# Reshaping a minibinder for a Campylobacter AraC family regulator

The target was an AraC family transcriptional regulator from Campylobacter.

Target sequence: MADQLYPAYGHVQTPIEALSFYRQSEPSDFIATIYEPSVYLCLRGGKMVEFSGKQYRYDTQKFLLCASDLPLLGRVEHCPFLSVSIKFQSEDILEALKEIEGQSHAGRLP

Starting binder sequence: MFSKAVLLLLALFKIKVFKEVEEKGGKVNVFEDKNTIRVEFEVEDEKGNLYKFVIEYDENGKSAKAAYIEEKPKKQQ

Folding the sequences together gives this model.
């Protein structure tokens, strides 16, 4: 009966330091923030971000990669919205690039 | 074939997420065939809440993603 668990709305930090969830039930106005270096996956709904007057959207078909600290305006456009973020350092990006070039290129071309 | 963006995402999961999941006693499964990459992991926090993440990317243009938190009370009396 009451056997379903439901994450709280807002930001939810997992036990994995780099990994957190964000949920929002209703569309919002633009909120200014500084995005840390992270990958953002959309699991449900959609969000628009604006940087330097240009708009970028991510949804279940696209993810957003922020490679450096960026002052962004963000607005959740489609709800319920659920996203996951993976924080990283610059060394993590370099390690990841080496991995896809060294291991993923064996036997195929980009 | 898988795009560089998808491969980068998987590599970042490996570097930033999978290592810590394994260090905390969790489970990681990666399934890959010629047109699908599926990543699954789960880990419990100290309260017994289960965090599970599943992502799948299909080269045929279909993708599915899921994540949830399952609260598992570990009240041993």
């Amino acid at each position: 009966m009451a056997d379903q668990l439901y994450p709280a709305y807002g930001h939810v930090q997992t036990p994995i330091e780099a990994l957190s969830f964000y949920r929002q039930s209703e569309p919002s106005d633009f909120i200014a923030t500084i995005y840390e270096p992270s990958v953002y996956l959309c699991l449900r709904g959609g969000k628009m971000v604006e940087f330097s007057g240009k708009q970028y959207r991510y949804d279940t078909q696209k993810f957003l990669l922020c490679a450096s600290d960026l002052p962004l305006l963000g607005r959740v456009e489609h709800c319920p919205f659920l996203s996951v973020s993976i924080k990283f350092q610059s060394e993590d990006i370099l390690e990841a690039l080496k991995e896809i070039e060294g291991q993923s290129h064996a036997g195929r071309l980009p | 074939m898988f795009s560089k963006a998808v491969l980068l995402l998987l590599a970042l999961f490996k570097i930033k997420v999978f290592k810590e999941v394994e260090e905390k006693g969790g489970k990681v499964n990666v399934f890959e065939d010629k047109n699908t990459i599926r990543v699954e992991f789960e880990v419990e926090d100290e309260k017994g809440n289960l965090y599970k993440f599943v992502i799948e990317y299909d080269e045929n243009g279909k993708s599915a993603k899921a994540a949830y938190i399952e609260e598992k009370p570990k009240k041993q009396q």

All structures and binding effects described here were predicted by computation at the interface, not measured.

## The binder's helix and the sheet beside it

The first step put isoleucine in place of the binder's Lys4, glutamate in place of Val21 and lysine in place of Phe53. Lys4 had grazed the target, while Val21 and Phe53 rested on target Ile16 and Val84, respectively. The variant was predicted to bind far more weakly. It had no reliable pose, plausibly because two hydrophobic contacts had been given charges.

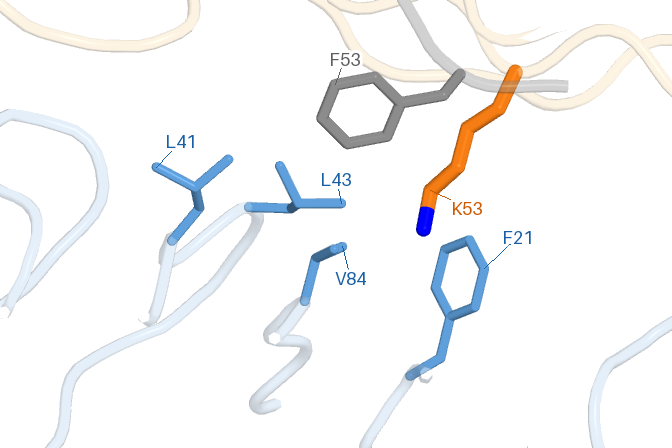
Lysine (orange) in place of Phe53 (gray), overlaid on the parent pose, with target Phe21 and Val84 among the blue residues. These views use one predicted model apiece and draw its polar contacts as dashes; the text follows the consensus of the predictions, so the two can differ.

Next came glutamine in place of Leu12, asparagine in place of Glu32 and isoleucine in place of Lys65. Only Leu12 had been well engaged, among target Phe88, Asp92, Ile93 and Ala96. These substitutions were expected to reduce affinity sharply. No convincing complex emerged, and a polar amide in that largely greasy pocket was the likeliest cause.

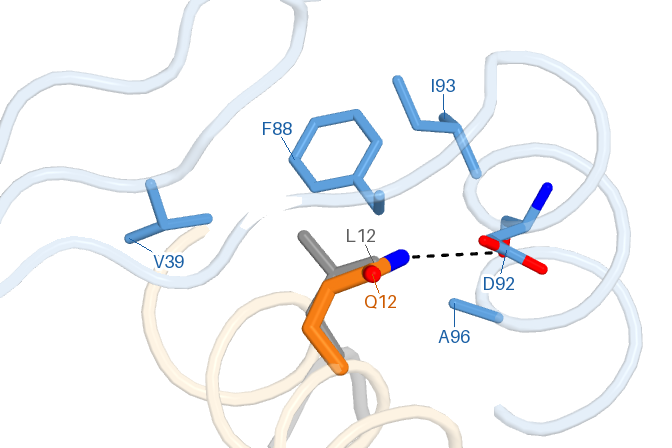
Glutamine in place of Leu12, with target Phe88, Ile93 and Ala96.

Step three placed methionine in place of Phe53, threonine in place of Glu70 and phenylalanine in place of Glu71. Phe53 had touched target Val84, and both glutamates lay near target Leu5. Predicted binding was essentially unchanged. Met53 and Phe71 preserved the old contacts, suggesting that a flexible hydrophobic chain could stand in for the ring at 53.

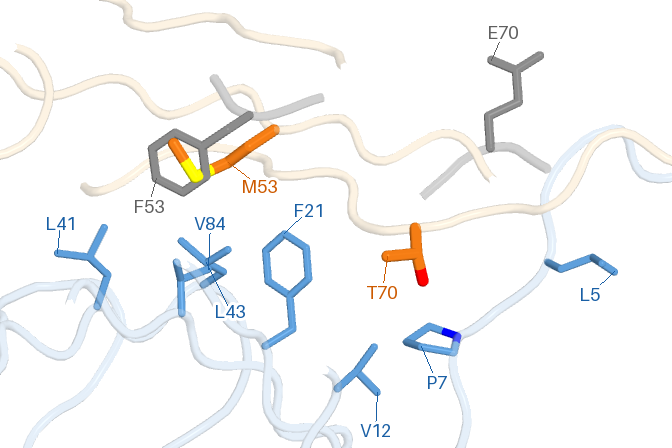
Methionine in place of Phe53 and threonine in place of Glu70, with target Leu5, Phe21 and Val84.

Serine in place of Ala5, alanine in place of Val17 and asparagine in place of Asp45 altered contacts with target Phe63, Ile16 and Pro15, respectively. The step was expected to hurt. Ser5 and Asn45 kept their partners, but Ala17 lost steady contact, so it was probably too short.

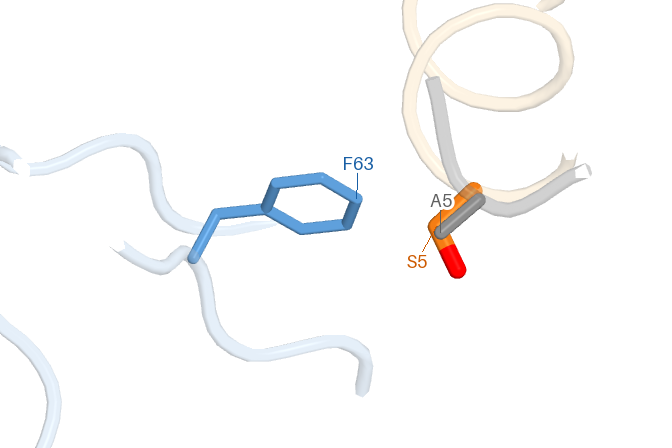
Serine in place of Ala5, with target Phe63.

## Along the target's acidic helix

The fifth step combined lysine in place of Ile15, isoleucine in place of Glu20 and isoleucine in place of Lys65. Ile15 had lain against target Asp92, Glu95 and Ala96, Glu20 had hydrogen-bonded to the target's Glu17 backbone, and Lys65 had brushed target Leu43. Together they were predicted to impair binding. Lys15 formed a salt bridge with Glu95 and Ile65 gained hydrophobic contacts, but the bond to Glu17 disappeared. No single cause stood out.

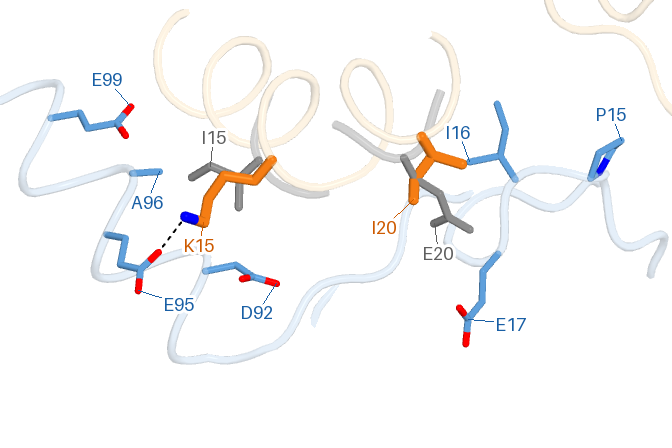
Lysine in place of Ile15 and isoleucine in place of Glu20, with target Ile16, Glu17, Asp92 and Glu95.

Lysine in place of Ile15 returned, with alanine in place of Leu7 and asparagine in place of Lys16. Leu7 had touched target Ile100, while Lys16 stretched past target Ala18, Ile86 and Phe88 to pair with Asp92. Weaker binding was predicted. Asn16 hydrogen-bonded to Asp92 but no longer reached Ala18 or Ile86, so lysine's length and charge may both have been missed.

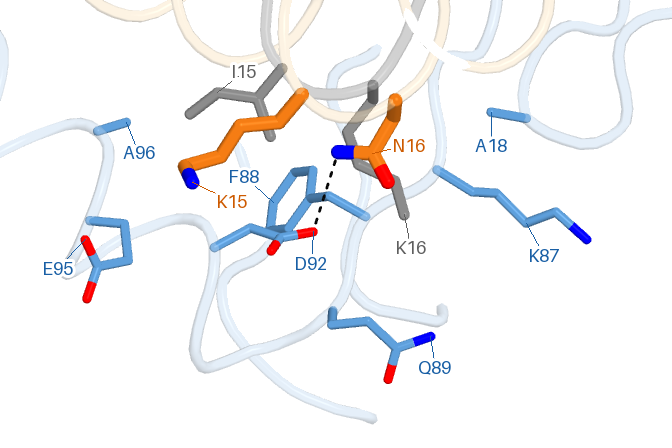
Asparagine in place of Lys16 and lysine in place of Ile15, with target Phe88, Asp92 and Glu95.

Step seven introduced aspartate in place of Phe2, isoleucine in place of Ala11 and tryptophan in place of Lys24. Phe2 had no steady partner, Ala11 faced target Ala96, and Lys24 leaned on target Pro15. The combination was expected to hurt badly. Without a dependable pose, the cause remained unclear, though the bulky tryptophan or the branched isoleucine may have fitted poorly.

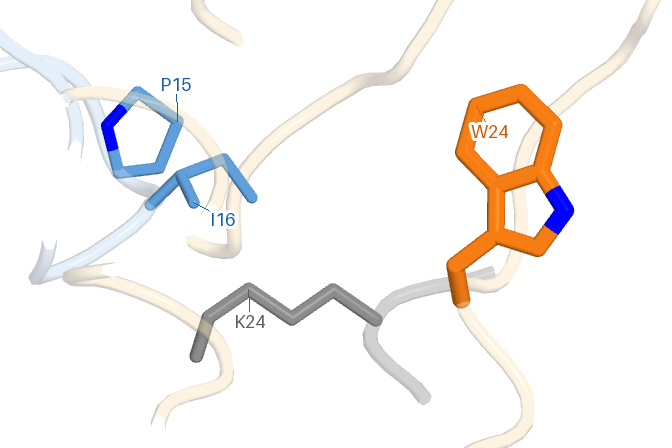
Tryptophan in place of Lys24, overlaid on the parent pose, with target Pro15 and Ile16.

Alanine in place of Lys14, glutamate in place of Ile15 and histidine in place of Glu71 followed. Lys14 had formed a salt bridge with target Glu99, Ile15 sat by target Asp92 and Glu95, and Glu71 touched target Leu5. This variant was predicted to bind much more weakly and could not be placed with confidence. Repulsion between Glu15 and the acidic helix seemed likely, since the Lys14 bridge had also vanished in step three without evident cost.

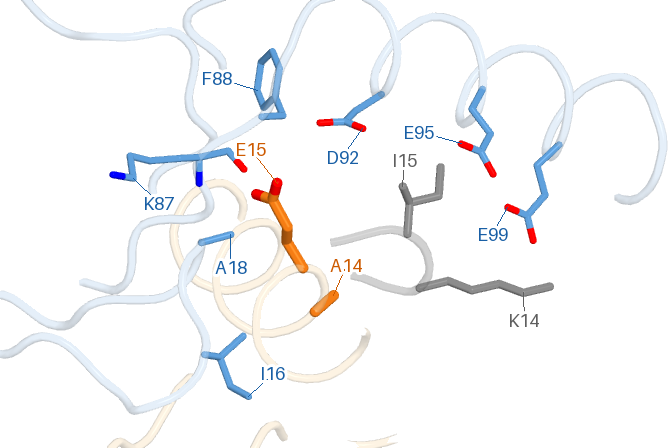
Glutamate in place of Ile15 and alanine in place of Lys14, overlaid on the parent pose, with target Asp92, Glu95 and Glu99.

The ninth step used leucine in place of Ala11, arginine in place of Ile55 and arginine in place of Lys65. Ala11 had contacted target Ala96, and the other two had skimmed target Leu41 and Leu43. Expected affinity stayed about level. Leu11 extended to target Glu99 and Ile100, and Arg55 hydrogen-bonded to the target backbone at Cys42 and Thr60. Lost packing by binder Leu8 and Leu12 perhaps offset those gains.

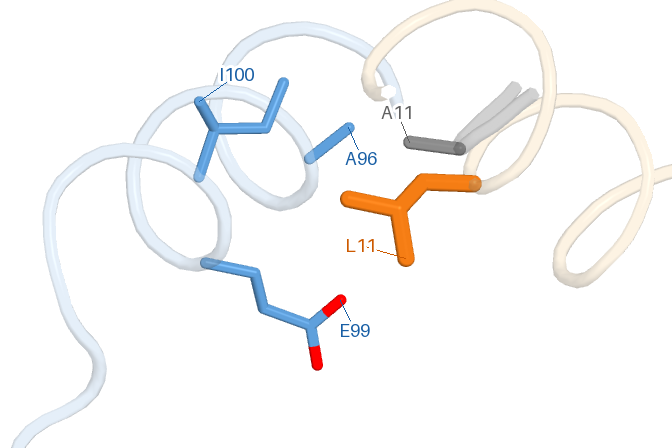
Leucine in place of Ala11, with target Ala96, Glu99 and Ile100.

## The hydrophobic face around target Leu41

Step ten tried isoleucine in place of Leu9, alanine in place of Ile15 and aspartate in place of Glu70. Leu9 had nestled against target Leu41 and Phe63, Ile15 lined the acidic helix, and Glu70 was peripheral. Little change in binding was predicted. Ile9 kept both partners, while Ala15 lost steady contact, implying that packing from position 15 was dispensable.

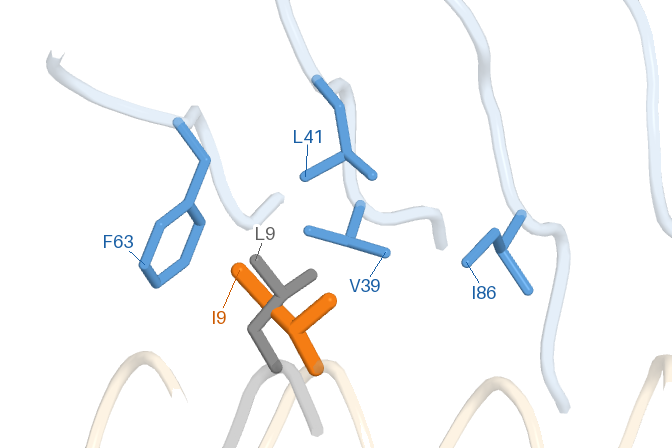
Isoleucine in place of Leu9, with target Val39, Leu41, Phe63 and Ile86.

Then came asparagine in place of Leu7, tryptophan in place of Phe13 and isoleucine in place of Lys16. Leu7 had met target Ile100, Phe13 had covered target Leu41 and Ile86, and Lys16 had paired with target Asp92. The set was expected to reduce affinity. Trp13 traded Leu41 for target Leu19, Asn7 scarcely reached Ile100, and Ile16 of the binder could not form the salt bridge. That last loss, shared with step six, was a plausible contributor.

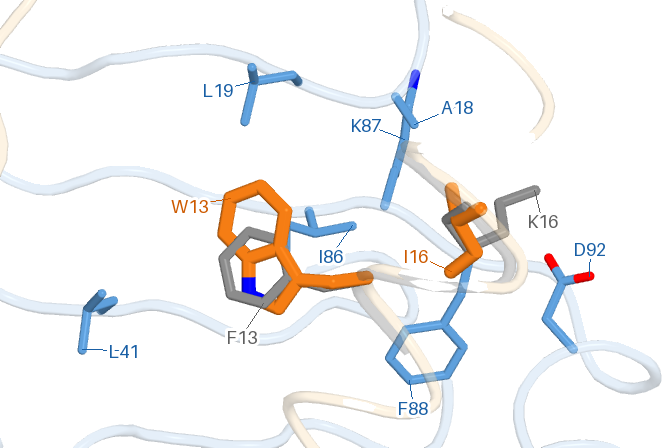
Isoleucine in place of Lys16 and tryptophan in place of Phe13, with target Leu19, Leu41, Ile86 and Asp92.

The twelfth step brought asparagine in place of Ala11, valine in place of Ala64 and isoleucine in place of Glu71. Ala11 had touched target Ala96 and Glu71 target Leu5, whereas Ala64 had no steady partner. The variant was predicted to bind more tightly and became the parent sequence, carrying all three substitutions forward.

Val64 settled against target Leu43 and Thr60, with a backbone-to-backbone hydrogen bond to Thr60. Asn11 hydrogen-bonded to the Ala96 backbone, and Ile71 met target Tyr6 and Phe21. Valine favors strands and may have steadied this part of the sheet, although no substitution could be credited alone.

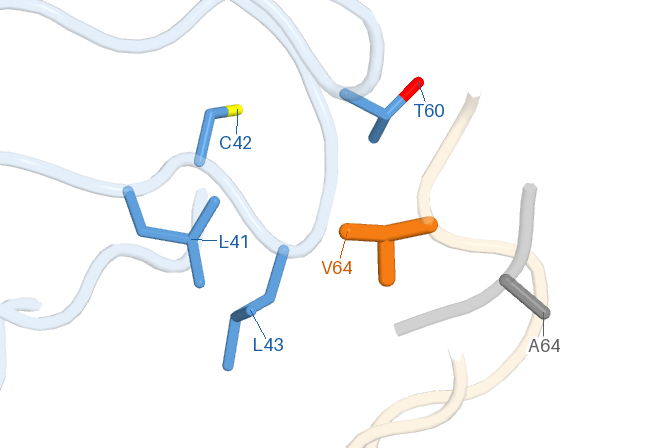
Valine in place of Ala64, with target Leu41, Cys42, Leu43 and Thr60.

The new parent sequence received phenylalanine in place of Leu7, lysine in place of Val17 and leucine in place of Phe53. Leu7 had adjoined target Ile100, Val17 sat among target Ile16, Leu19 and Ile86, and Phe53 spanned target Thr14, Leu19 and Phe21. These changes were predicted to impair binding severely, leaving no trustworthy pose. Burying a charge in valine's hydrophobic niche was the most natural explanation.

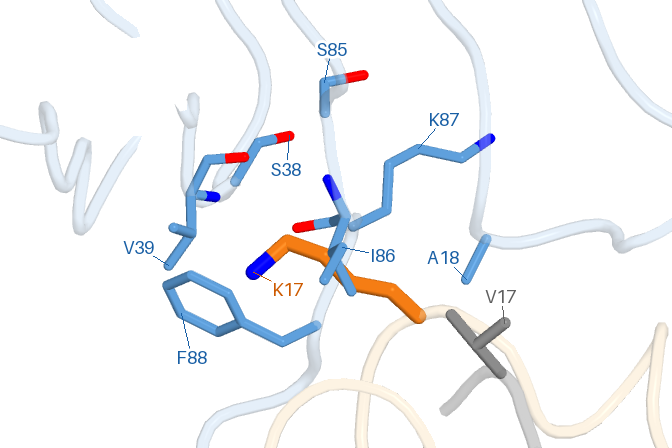
Lysine in place of Val17, overlaid on the parent pose, with target Ala18, Val39, Ile86 and Phe88.

## Around target Phe21 and Ile100

Step fourteen put isoleucine in place of both Leu8 and Asn11, and leucine in place of Ile69. Leu8 had touched target Ala96 and Leu97, Asn11 had bonded to Ala96, and Ile69 lay against target Phe21 and Leu82. The result was expected to bind more weakly. Ile8 shifted to target Ile100, Ile11 lacked the hydrogen bond, and Leu69 exchanged Leu82 for target Tyr6. Leucine and isoleucine are equal in size, so branching may have mattered.

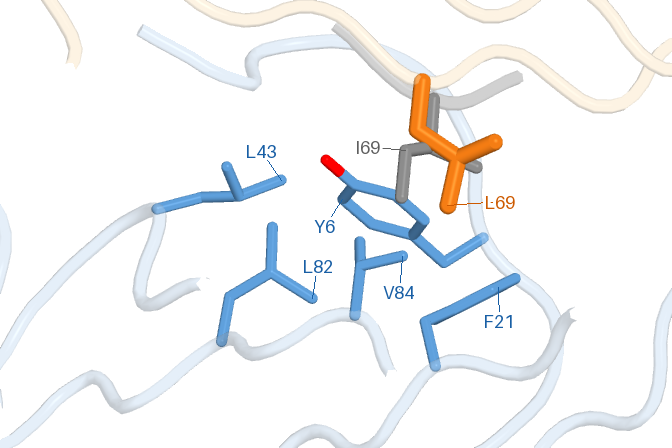
Leucine in place of Ile69, with target Tyr6, Phe21 and Leu82.

Lysine in place of Leu7, glycine in place of Ala67 and isoleucine in place of Lys72 came next. Leu7 had rested on target Ile100, Ala67 touched target Leu43 and hydrogen-bonded through its backbone to target Arg44, and Lys72 had no steady partner. The step was expected to enhance affinity, and all three substitutions entered the parent sequence.

Lys7 kept the Ile100 contact, Gly67 kept the backbone bond, and Ile72 remained unengaged. Elsewhere, binder Tyr51, Ile55 and Ile69 gained contacts with target Phe21, Leu41 and Leu43, respectively. Removing alanine's methyl group may have let the sheet settle closer, though that change was never tested alone.

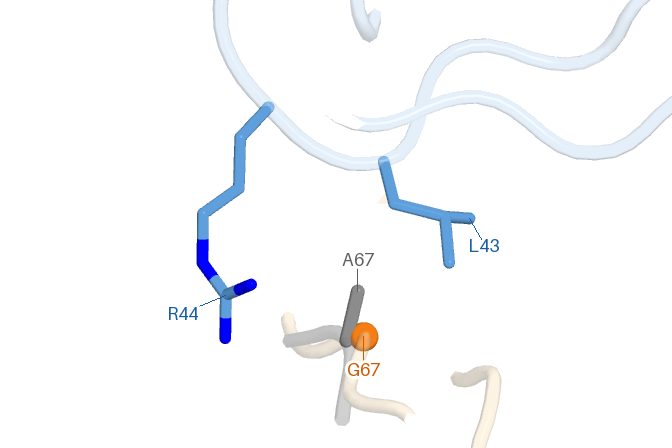
Glycine in place of Ala67, with target Leu43 and Arg44.

The sixteenth step set tyrosine in place of both Phe53 and Ile55, with leucine in place of Ile69. The old residues had together covered target Thr14, Leu19, Phe21, Leu41, Leu43 and Leu82. This was predicted to impair binding. Tyr55 kept its partners, but Tyr53 left Thr14 and Leu19 for target Val84, and Leu69 lost Leu43 and Leu82. The repeated departure from Leu82 suggested that isoleucine fitted position 69 better.

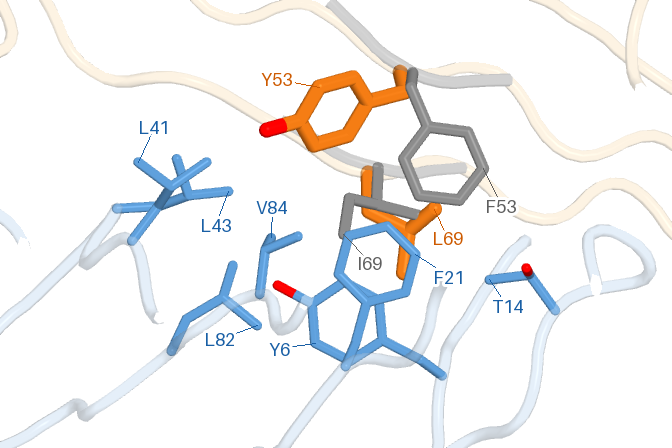
Leucine in place of Ile69 and tyrosine in place of Phe53, with target Phe21, Leu43, Leu82 and Val84.

## From target Ile100 to the Pro15 loop

Leucine in place of Lys4, threonine in place of Asn11 and aspartate in place of Glu20 all fell on the binder's helix. Lys4 had touched target Ile100, while Asn11 and Glu20 bonded to the target backbone at Ala96 and Glu17. The step was expected to neither help nor hurt. Leu4, Thr11 and Asp20 stayed against target Ile100, Ala96 and Ile16, respectively. Both hydrogen bonds disappeared, so neither seemed essential.

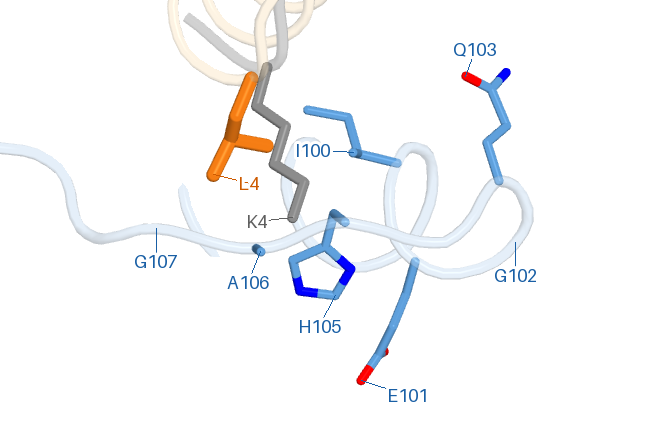
Leucine in place of Lys4, with target Ile100, Glu101 and Gly102.

Step eighteen combined glutamate in place of Phe13, glutamine in place of Lys16 and phenylalanine in place of Tyr51. Phe13 had covered target Leu41 and Ile86, Lys16 paired with target Asp92, and Tyr51 touched target Thr14, Pro15 and Phe21. Far weaker binding was predicted, and the pose shifted. Phe51 still met the Pro15 loop, but Glu13 lost steady contact and Gln16 offered Asp92 only a hydrogen bond. A charge facing the hydrophobic surface probably compounded the loss of the salt bridge.

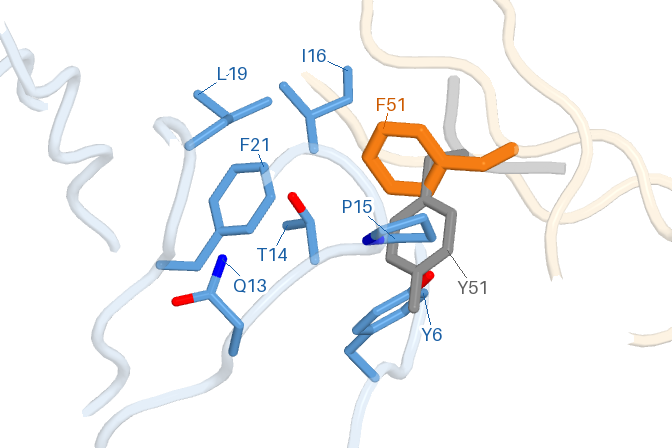
Phenylalanine in place of Tyr51, with target Thr14, Pro15, Ile16 and Leu19.

## The interface as a whole

The best design came from step fifteen and was predicted to bind far more tightly than the starting sequence. It carried Lys7, Asn11, Val64, Gly67, Ile71 and Ile72.

Final binder sequence: MFSKAVKLLLNLFKIKVFKEVEEKGGKVNVFEDKNTIRVEFEVEDEKGNLYKFVIEYDENGKSVKAGYIEIIPKKQQ

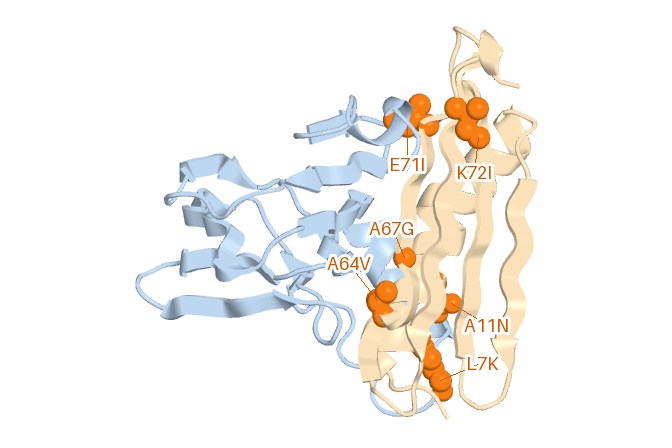
The final complex, with the target pale blue, the binder pale orange and side chains that differ from the start as orange spheres.

The predictions favored a hydrophobic stripe along the binder's helix: Leu8 and Leu12 against the target's helix, leucine or isoleucine at 9, Phe13 over target Leu41 and Ile86, and Val17 beside target Leu19. Alongside it, they favored a long, positive Lys16 reaching target Asp92. On the binder's sheet, they favored phenylalanine or methionine at 53, branched hydrophobic residues at 64, 69 and 71 facing target Leu43 or Phe21, and glycine at 67, with backbone bonds to target Thr60 and Arg44.

Binder positions 4, 7, 11 and 20 each tolerated some change. Because substitutions always came in groups, preferences at single positions remained inferences. The predictions argued against charged or polar residues at binder positions 12, 13, 17, 21 and 53, either charge at 15, isoleucine at 11, leucine at 69, shrinking Val17 and giving up the Lys16 salt bridge.